The target is a stress-response A/B barrel domain-containing protein from Helotiales incertae sedis.

Target sequence: MIPIKVCKRMLALRQNCIHPTTKEPYIVDSTGGRDNSPEGHQGAFSHAFVSHFRNEEDRRYYLEEDPAHLAFVESLKDIIQNVRVVDYTPDVF

Starting nanobody binder, numbered sequentially along the chain: EVQLVESGGGVVQPGGSLRLSCVASRISISDTAMAWYRQTPGNQRDWLATILKSGKTRYADSVKGRFTVSRDNAKNTVYLQMNSLRPEDTALYYCRDLLNAYWGQGTLVTVSS

This is the structural model for those sequences.
Amino acid sequence: MIPIKVCKRMLALRQNCIHPTTKEPYIVDSTGGRDNSPEGHQGAFSHAFVSHFRNEEDRRYYLEEDPAHLAFVESLKDIIQNVRVVDYTPDVF
Amino acid sequence: EVQLVESGGGVVQPGGSLRLSCVASRISISDTAMAWYRQTPGNQRDWLATILKSGKTRYADSVKGRFTVSRDNAKNTVYLQMNSLRPEDTALYYCRDLLNAYWGQGTLVTVSS
């Protein structure tokens, strides 16, 4: 179970992650919530979040360098035991 | 209600040193990650250094080796030790609570020859 405060911090990354060149927020959209799947195929995962980036360089910066994101990731190590990440480009199969 | 108050700014000659402090109230800095930014006129804020909840630190290339971030959890205070200051370090310096998105009001550092 993920505390609501942590979920709010995840969603706040849209405002808190600032592009190193433009100095403006660069996450295009971010959504998330608690699992309500009726089929029971979610496994051990209680929540899902989706973040959208304009391009792969912005995603790379987010993952590797962004101070707000890196601080958030470190804050999770005593809270979250399971993380699964899927990255995709819309309509690329 | 959360306040971050920076202090320690001032006028210093090139090559000099300053130590900035950021005192937090109504949050515990041991529960979050803290960072320092600076802003020059006509520009937006640049990230300089982070101290994570674990105590691990990261630095921007422009200040690596010259600036050191540290904290004292008992005093609820984050520090930025700035050495070998240059005129381009002249800026308004801010501390930030990275997890909760709070900013301080800033302290001015002027490096003039």
């Amino acid at each position: 179970m993920i505390p609501i405060k942590v979920c709010k911090r995840m969603l706040a990354l849209r405002q808190n992650c600032i592009h190193p060149t433009t100095k403006e927020p660069y996450i295009v959209d971010s959504t998330g919530g608690r699992d309500n799947s009726p089929e029971g195929h979610q496994g051990a995962f209680s929540h899902a979040f989706v973040s959208h980036f304009r391009n792969e360089e912005d995603r790379r910066y987010y993952l590797e360098e962004d101070p707000a994101h890196l601080a958030f990731v470190e804050s999770l190590k005593d809270i979250i035991q399971n993380v699964r990440v899927v990255d995709y480009t819309p309509d690329v199969f | 209600e959360v306040q971050l108050v920076e202090s320690g700014g001032g006028v210093v000659q090139p090559g000099g040193s300053l130590r900035l402090s950021c005192v937090a109230s109504r949050i515990s800095i041991s529960d979050t990650a803290m960072a320092w930014y600076r802003q020059t006129p006509g520009n937006q804020r640049d990230w300089l250094a982070t101290i994570l909840k674990s105590g691990k630190t990261r630095y921007a290339d422009s200040v690596k080796g010259r600036f050191t971030v540290s904290r004292d959890n008992a005093k609820n205070t984050v520090y930025l030790q700035m050495n070998s200051l240059r005129p381009e370090d002249t800026a308004l310096y801010y501390c930030r609570d990275l997890l909760n998105a709070y900013w301080g009001q800033g302290t001015l550092v002027t490096v003039s020859s």

All structures and effects described here come from computer predictions of the interface, not from measurement.

In the binder's CDR3, L99 rests against target R9, A71, F72 and S75. What does L to F at position 99 do?

Result: Predicted binding is reduced. The ring keeps those neighbors and its backbone hydrogen-bonds to target N16, but binder S54 loses its bonds to target E74. The extra bulk may shift the binder, so the starting design remains the template.

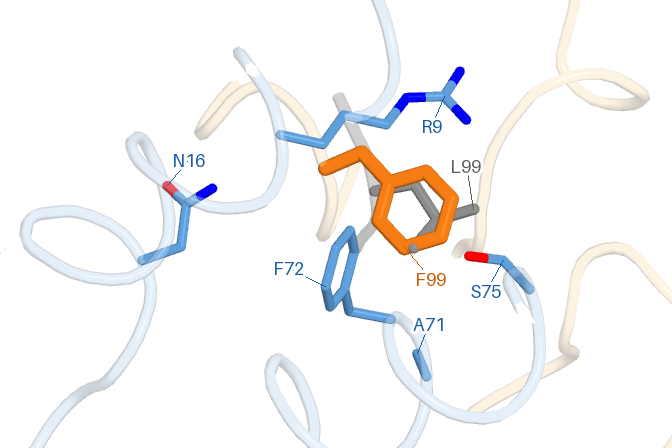
L to F at position 99 is shown near target R9, N16, A71, F72 and S75, with the old side chain gray, the new one orange and the target blue. Throughout, dashed lines are the polar contacts of just the one model drawn; the description keeps to bonds found in a majority of the models.

Binder N100, also in CDR3, hydrogen-bonds to target R9. How does N to V at position 100 fare?

Result: Computed binding goes down. Valine only grazes target N16 and cannot make the side-chain bond, suggesting that R9 needs a polar partner.

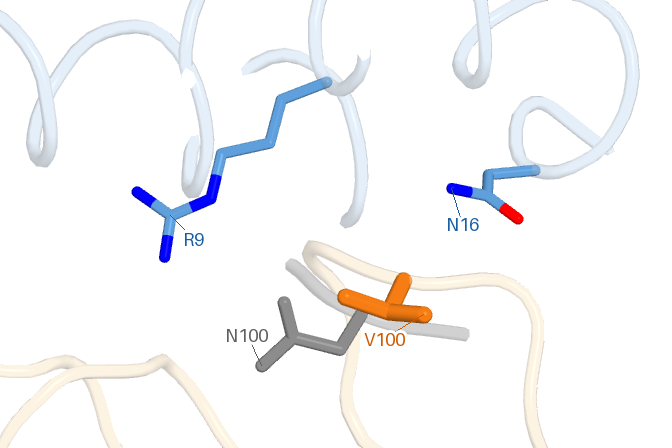
N to V at position 100 appears with target R9 and N16.

Binder L98 covers target P67, A68 and A71, beside L99. What follows from L to I at position 98 with L to S at position 99?

Result: The modelled interface deteriorates sharply, with no reliable placement of the binder. Disturbed nonpolar packing is a plausible cause, though either edit could be responsible.

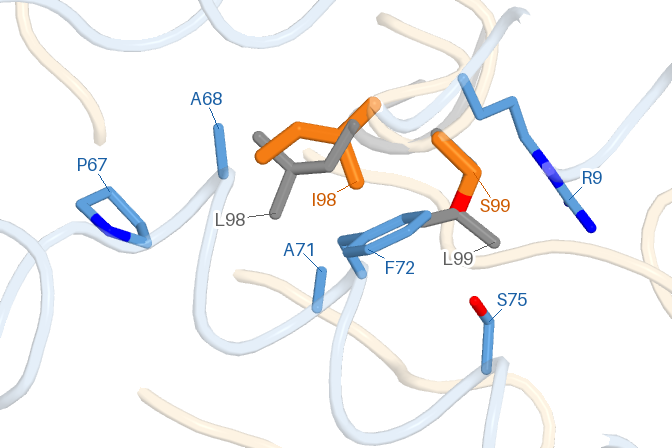
The edits at 98 and 99 face target R9, P67, A68, A71, F72 and S75.

Binder A33 in CDR1 just reaches target A71, and A101 in CDR3 brushes target N16. What about A to R at position 33 with A to K at position 101?

Result: The variant is far less likely to bind, by the model, and its position is uncertain. Long, charged side chains may not fit where the alanines sat.

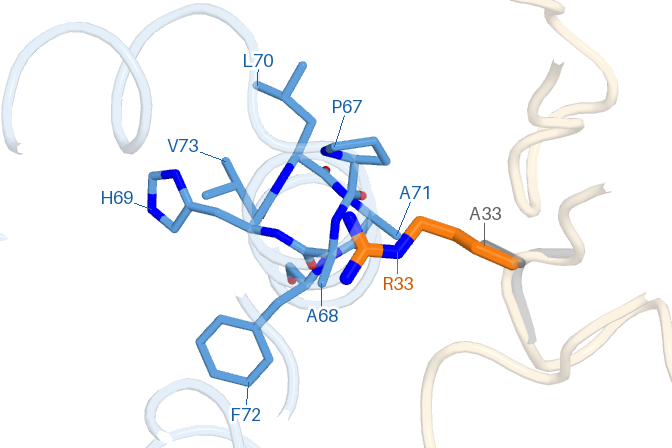
A to R at position 33 is overlaid on the template's pose beside target P67 to V73.

In CDR2, binder S54 hydrogen-bonds to target E74 through backbone and side chain, while R96 in CDR3 skims target N16. What happens with S to R at position 54, R to I at position 96 and N to I at position 100?

Result: Predicted binding is reduced. R54 forms a salt bridge with target D78 but nears the positive K77, and neither isoleucine holds a steady contact. Charge repulsion and the lost bond to target R9 may both contribute.

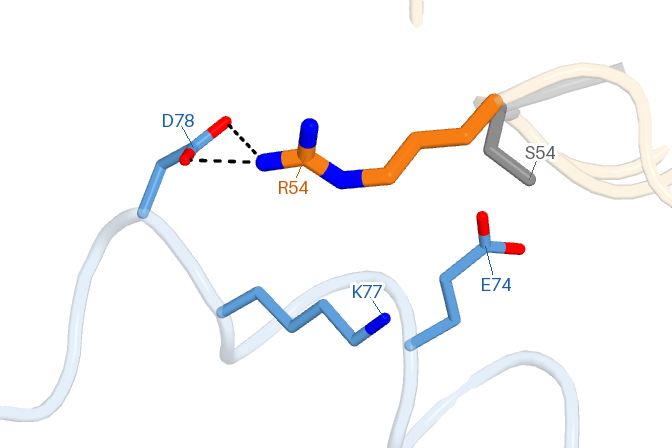
S to R at position 54 is drawn with target E74, K77 and D78.

Binder L99 lies among target R9, A71, F72 and S75. What comes of L to R at position 99 alone?

Result: The edit is computed to be very unfavorable, leaving no dependable pose. It probably brings a positive charge into a largely nonpolar site next to the positive R9.

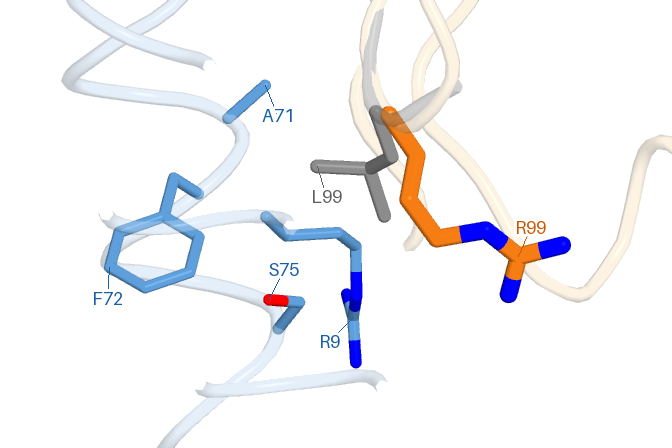
L to R at position 99 sits by target R9, A71, F72 and S75.

Binder R96 makes only glancing contact with target N16. How does R to Y at position 96 compare?

Result: Computed binding goes down. Tyrosine hydrogen-bonds to N16, but binder R58 loses target L70 and binder L99 loses target S75. The new bond may come at the expense of packing elsewhere.

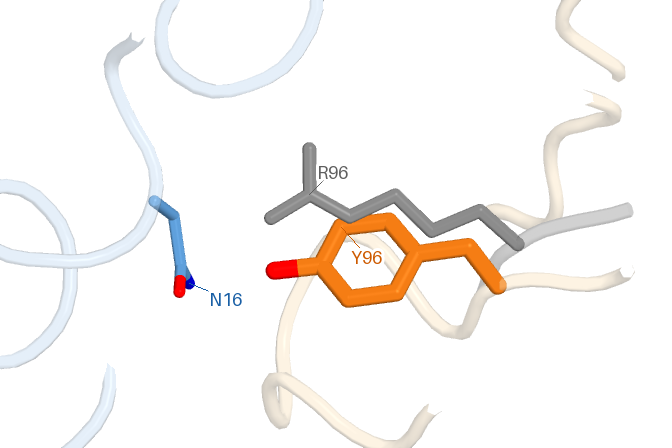
R to Y at position 96 is shown with target N16.

Binder A33 borders target A71, S54 bonds to target E74, and L99 sits between target R9 and S75. What is the effect of A to F at position 33, S to P at position 54 and L to T at position 99?

Result: Predicted binding is greatly reduced, and no clear pose emerges. Crowding at 33, proline's missing backbone NH and poorer packing at 99 are all possible causes.

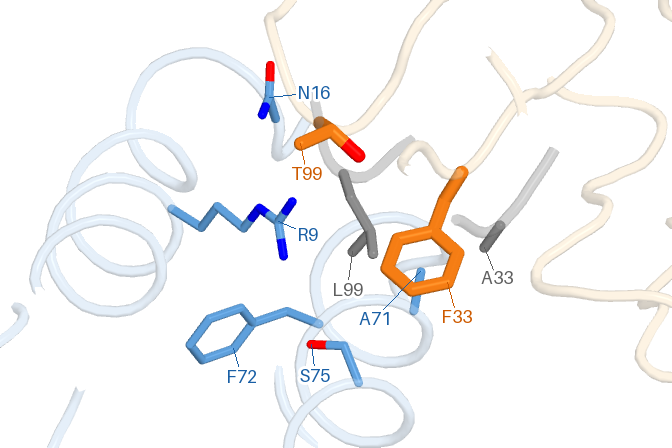
The edits at 33 and 99 appear with target R9, N16, A71, F72 and S75.

Binder N100 has its hydrogen bond to target R9. What does N to D at position 100 do?

Result: The modelled interface improves greatly. Aspartate keeps nearly the same shape but adds a negative charge, forming a salt bridge with R9 that likely explains the gain. This design becomes the template.

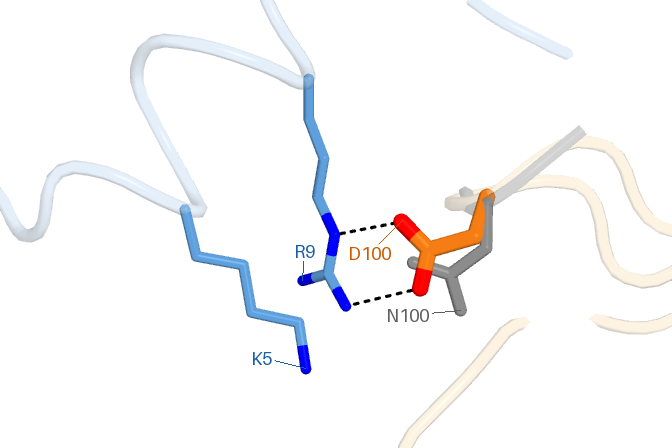
N to D at position 100 is drawn with target K5 and R9.

In this template, binder L98 contacts target P67 and A71, and L99 contacts target R9, A71 and S75. What about L to S at position 98 with L to R at position 99?

Result: Computed binding goes down steeply, without a trustworthy pose. The arginine edit did likewise alone, so serine's share is unknown.

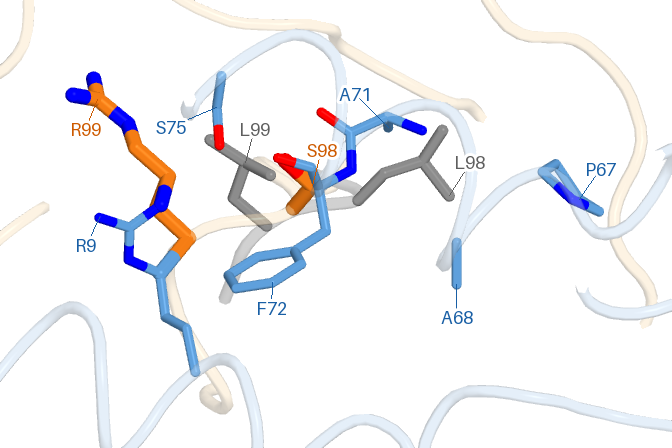
The edits at 98 and 99 lie near target R9, P67, A71 and S75.

Binder R58 in CDR2 bonds to the backbone of target E65 and leans on L70. With L99 by target R9 and A101 by target N16, what follows from R to Y at position 58, L to F at position 99 and A to G at position 101?

Result: The combination is computed to be strongly unfavorable. Y58 gives up arginine's contacts, F99 again bonds to N16, and binder K53 and S54 lose their backbone bonds to target E74. As before, the ring at 99 may displace CDR2.

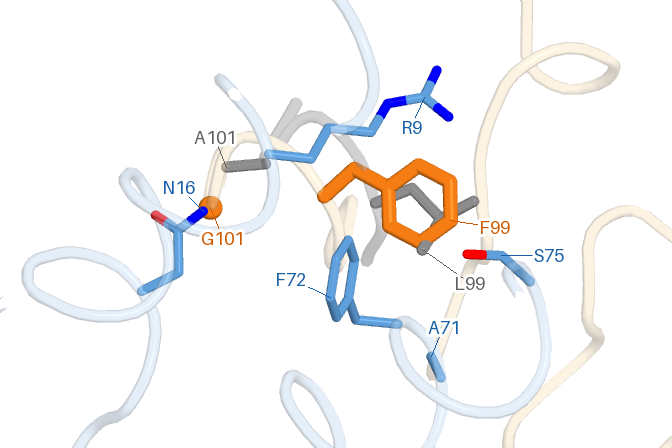
The edits at 99 and 101 are shown with target R9, N16, A71, F72 and S75.

Binder S54 holds target E74 by backbone and side chain. How does S to T at position 54 fare?

Result: The variant is less likely to bind, by the model. Threonine keeps a side-chain bond and presses against E74, but the backbone bond disappears, perhaps because the branched side chain nudges the loop.

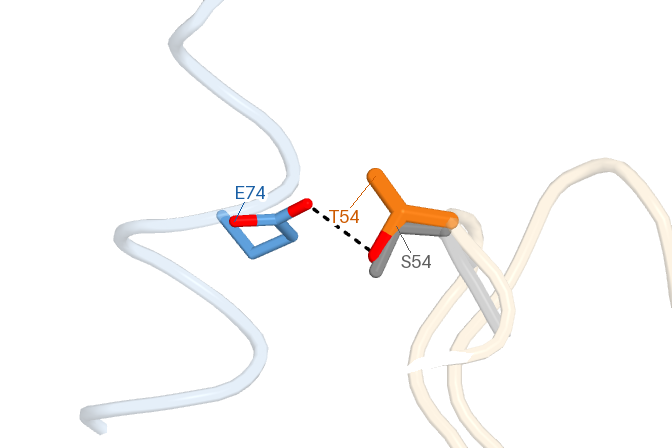
S to T at position 54 appears beside target E74.

Binder K53 bonds through its backbone to target E74, and A101 lightly touches target N16. What happens with K to M at position 53 and A to S at position 101?

Result: Predicted binding is improved. M53 keeps the backbone bond and settles against target E74 and S75. S101 hydrogen-bonds to N16, and binder R96 now bonds to that residue's backbone. Either edit could supply the gain, and both enter the template.

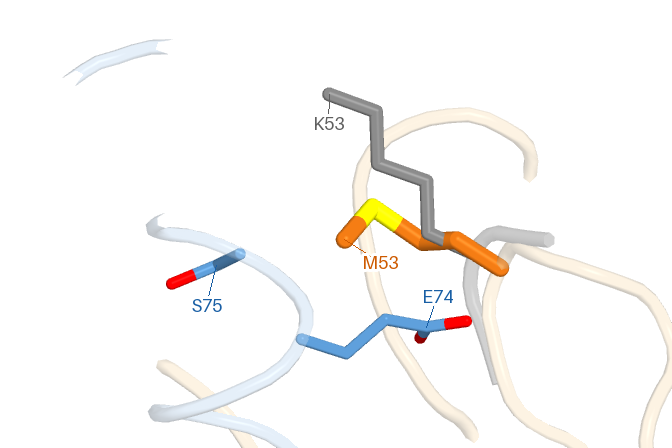
K to M at position 53 is drawn with target E74 and S75.

Binder L52 lies on target A71 and E74, S54 bonds to E74, and R58 contacts target E65 and L70. What comes of L to R at position 52, S to R at position 54 and R to N at position 58?

Result: The modelled interface deteriorates. R52 loses A71, R54 approaches target K77, and N58 has no lasting partner. Lost packing and like charges may outweigh any attraction to E74.

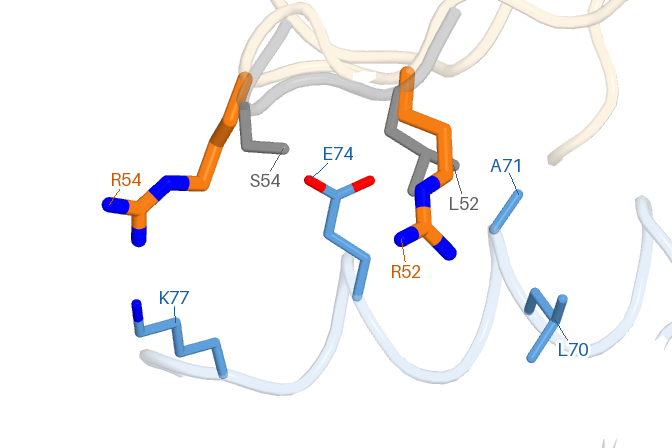
The edits at 52 and 54 face target L70, A71, E74 and K77.

Binder M53 meets target E74 and S75, R96 bonds to target N16, and L98 covers target P67 and A71. What about M to Y at position 53, R to Q at position 96 and L to K at position 98?

Result: Computed binding goes down sharply, and the binder cannot be reliably placed. Lysine on a nonpolar patch is one suspect, though the edits are not separated.

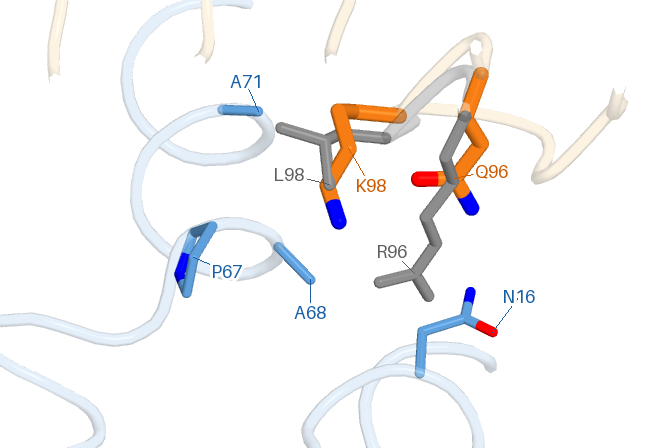
The edits at 96 and 98 appear with target N16, P67, A68 and A71.

Binder A33 now rests on target A71, L52 on A71 and E74, and S54 bonds to E74. What is the effect of A to G at position 33, L to F at position 52 and S to A at position 54?

Result: The design is more likely to bind, by the model, and becomes the template. F52 lies across target L70 and A71, G33 has only faint contact with A71, and A54 keeps the backbone bond. Glycine may make room for the ring, but no single edit can be credited.

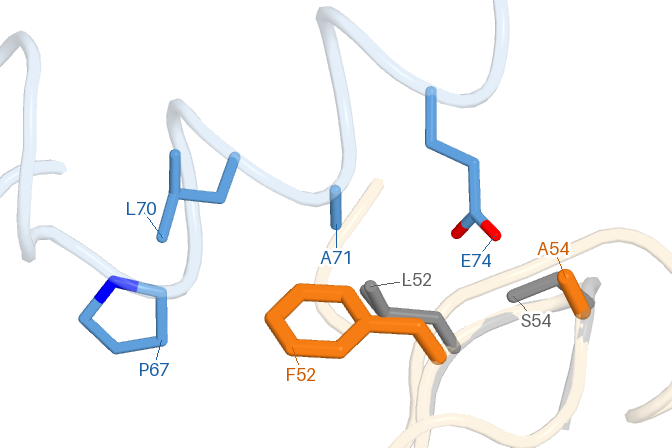
The edits at 52 and 54 are shown with target P67, L70, A71 and E74.

Binder L99 touches target R9, A71, F72 and S75, and S101 bonds to target N16. What follows from L to F at position 99 with S to G at position 101?

Result: Predicted binding is greatly reduced. F99 gains a backbone bond to N16 but loses F72, glycine drops serine's bond, and binder D100 loses its salt bridge to R9. CDR3 may be pushed out of position.

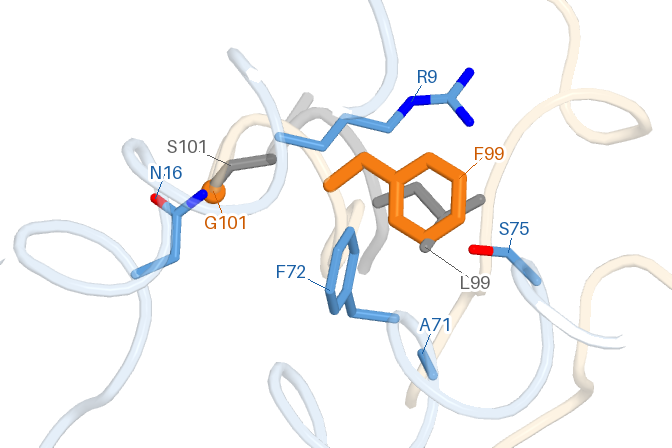
The edits at 99 and 101 sit near target R9, N16, A71, F72 and S75.

Binder G33 scarcely reaches target A71. What does G to M at position 33 do?

Result: The modelled interface deteriorates markedly. Methionine contacts target A71, E74 and S75, but binder F52 loses A71 and M53 loses E74. A large side chain here seems to crowd out CDR2.

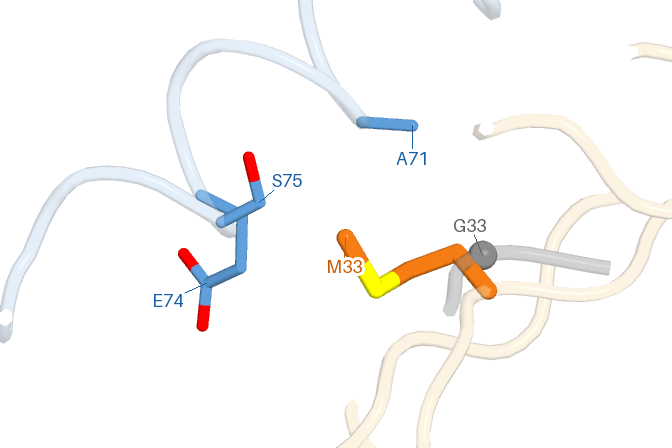
G to M at position 33 is drawn with target A71, E74 and S75.

Binder L98 covers target P67, A68 and A71, with L99 beside target R9 and F72. How does L to A at position 98 with L to R at position 99 fare?

Result: The pair is computed to be very unfavorable, with no credible pose. Alanine offers less packing surface, but arginine alone may account for the outcome.

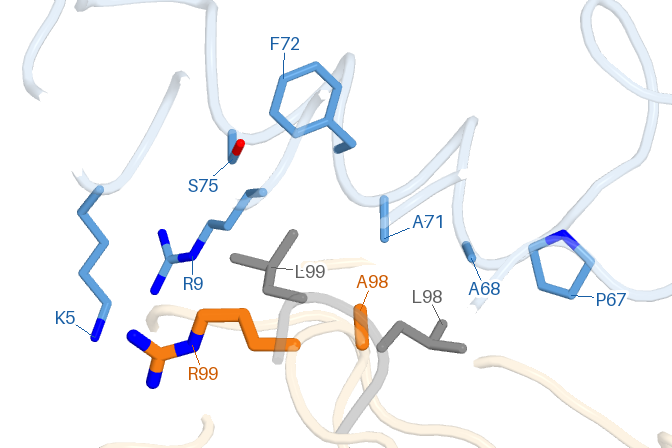
The edits at 98 and 99 are overlaid on the template's pose near target K5, R9, P67, A71 and F72.

The best design carries G33, F52, M53, A54, D100 and S101, and its predicted binding is much improved over the start.

Final sequence: EVQLVESGGGVVQPGGSLRLSCVASRISISDTGMAWYRQTPGNQRDWLATIFMAGKTRYADSVKGRFTVSRDNAKNTVYLQMNSLRPEDTALYYCRDLLDSYWGQGTLVTVSS

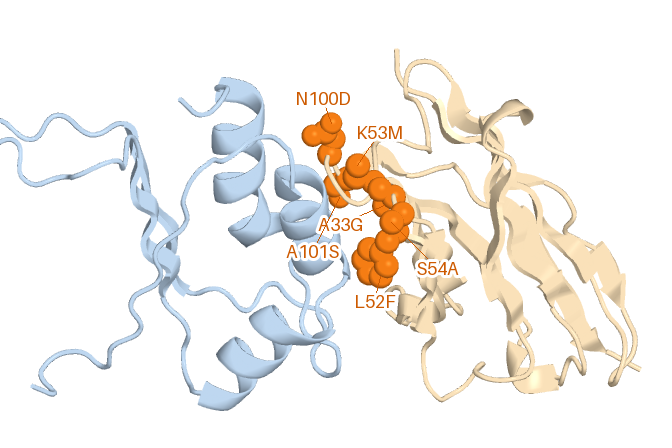
The final complex has the target pale blue, the binder pale orange and the changed side chains as orange spheres.

For this target, the predictions favor leucines at binder positions 98 and 99, covering the helical surface from target P67 to S75, and aspartate at 100, pairing with target K5 and R9. In CDR2 they favor nonpolar F52 and M53 and a small, unbranched residue at 54, with backbone bonds to target E74, although the gains there came in combinations.

At the edges, binder R96 and S101 bond to target N16, and R58 to the backbone of target E64. Framework Q44, D46 and W47 meet target K23, E24 and P67 but were never varied.

The predictions argue against bulk at 33, replacing leucine at 99, nonpolar residues at 100, and arginine at 54 near target K77. They also warn against adding a contact that displaces the existing hold on target R9 or E74.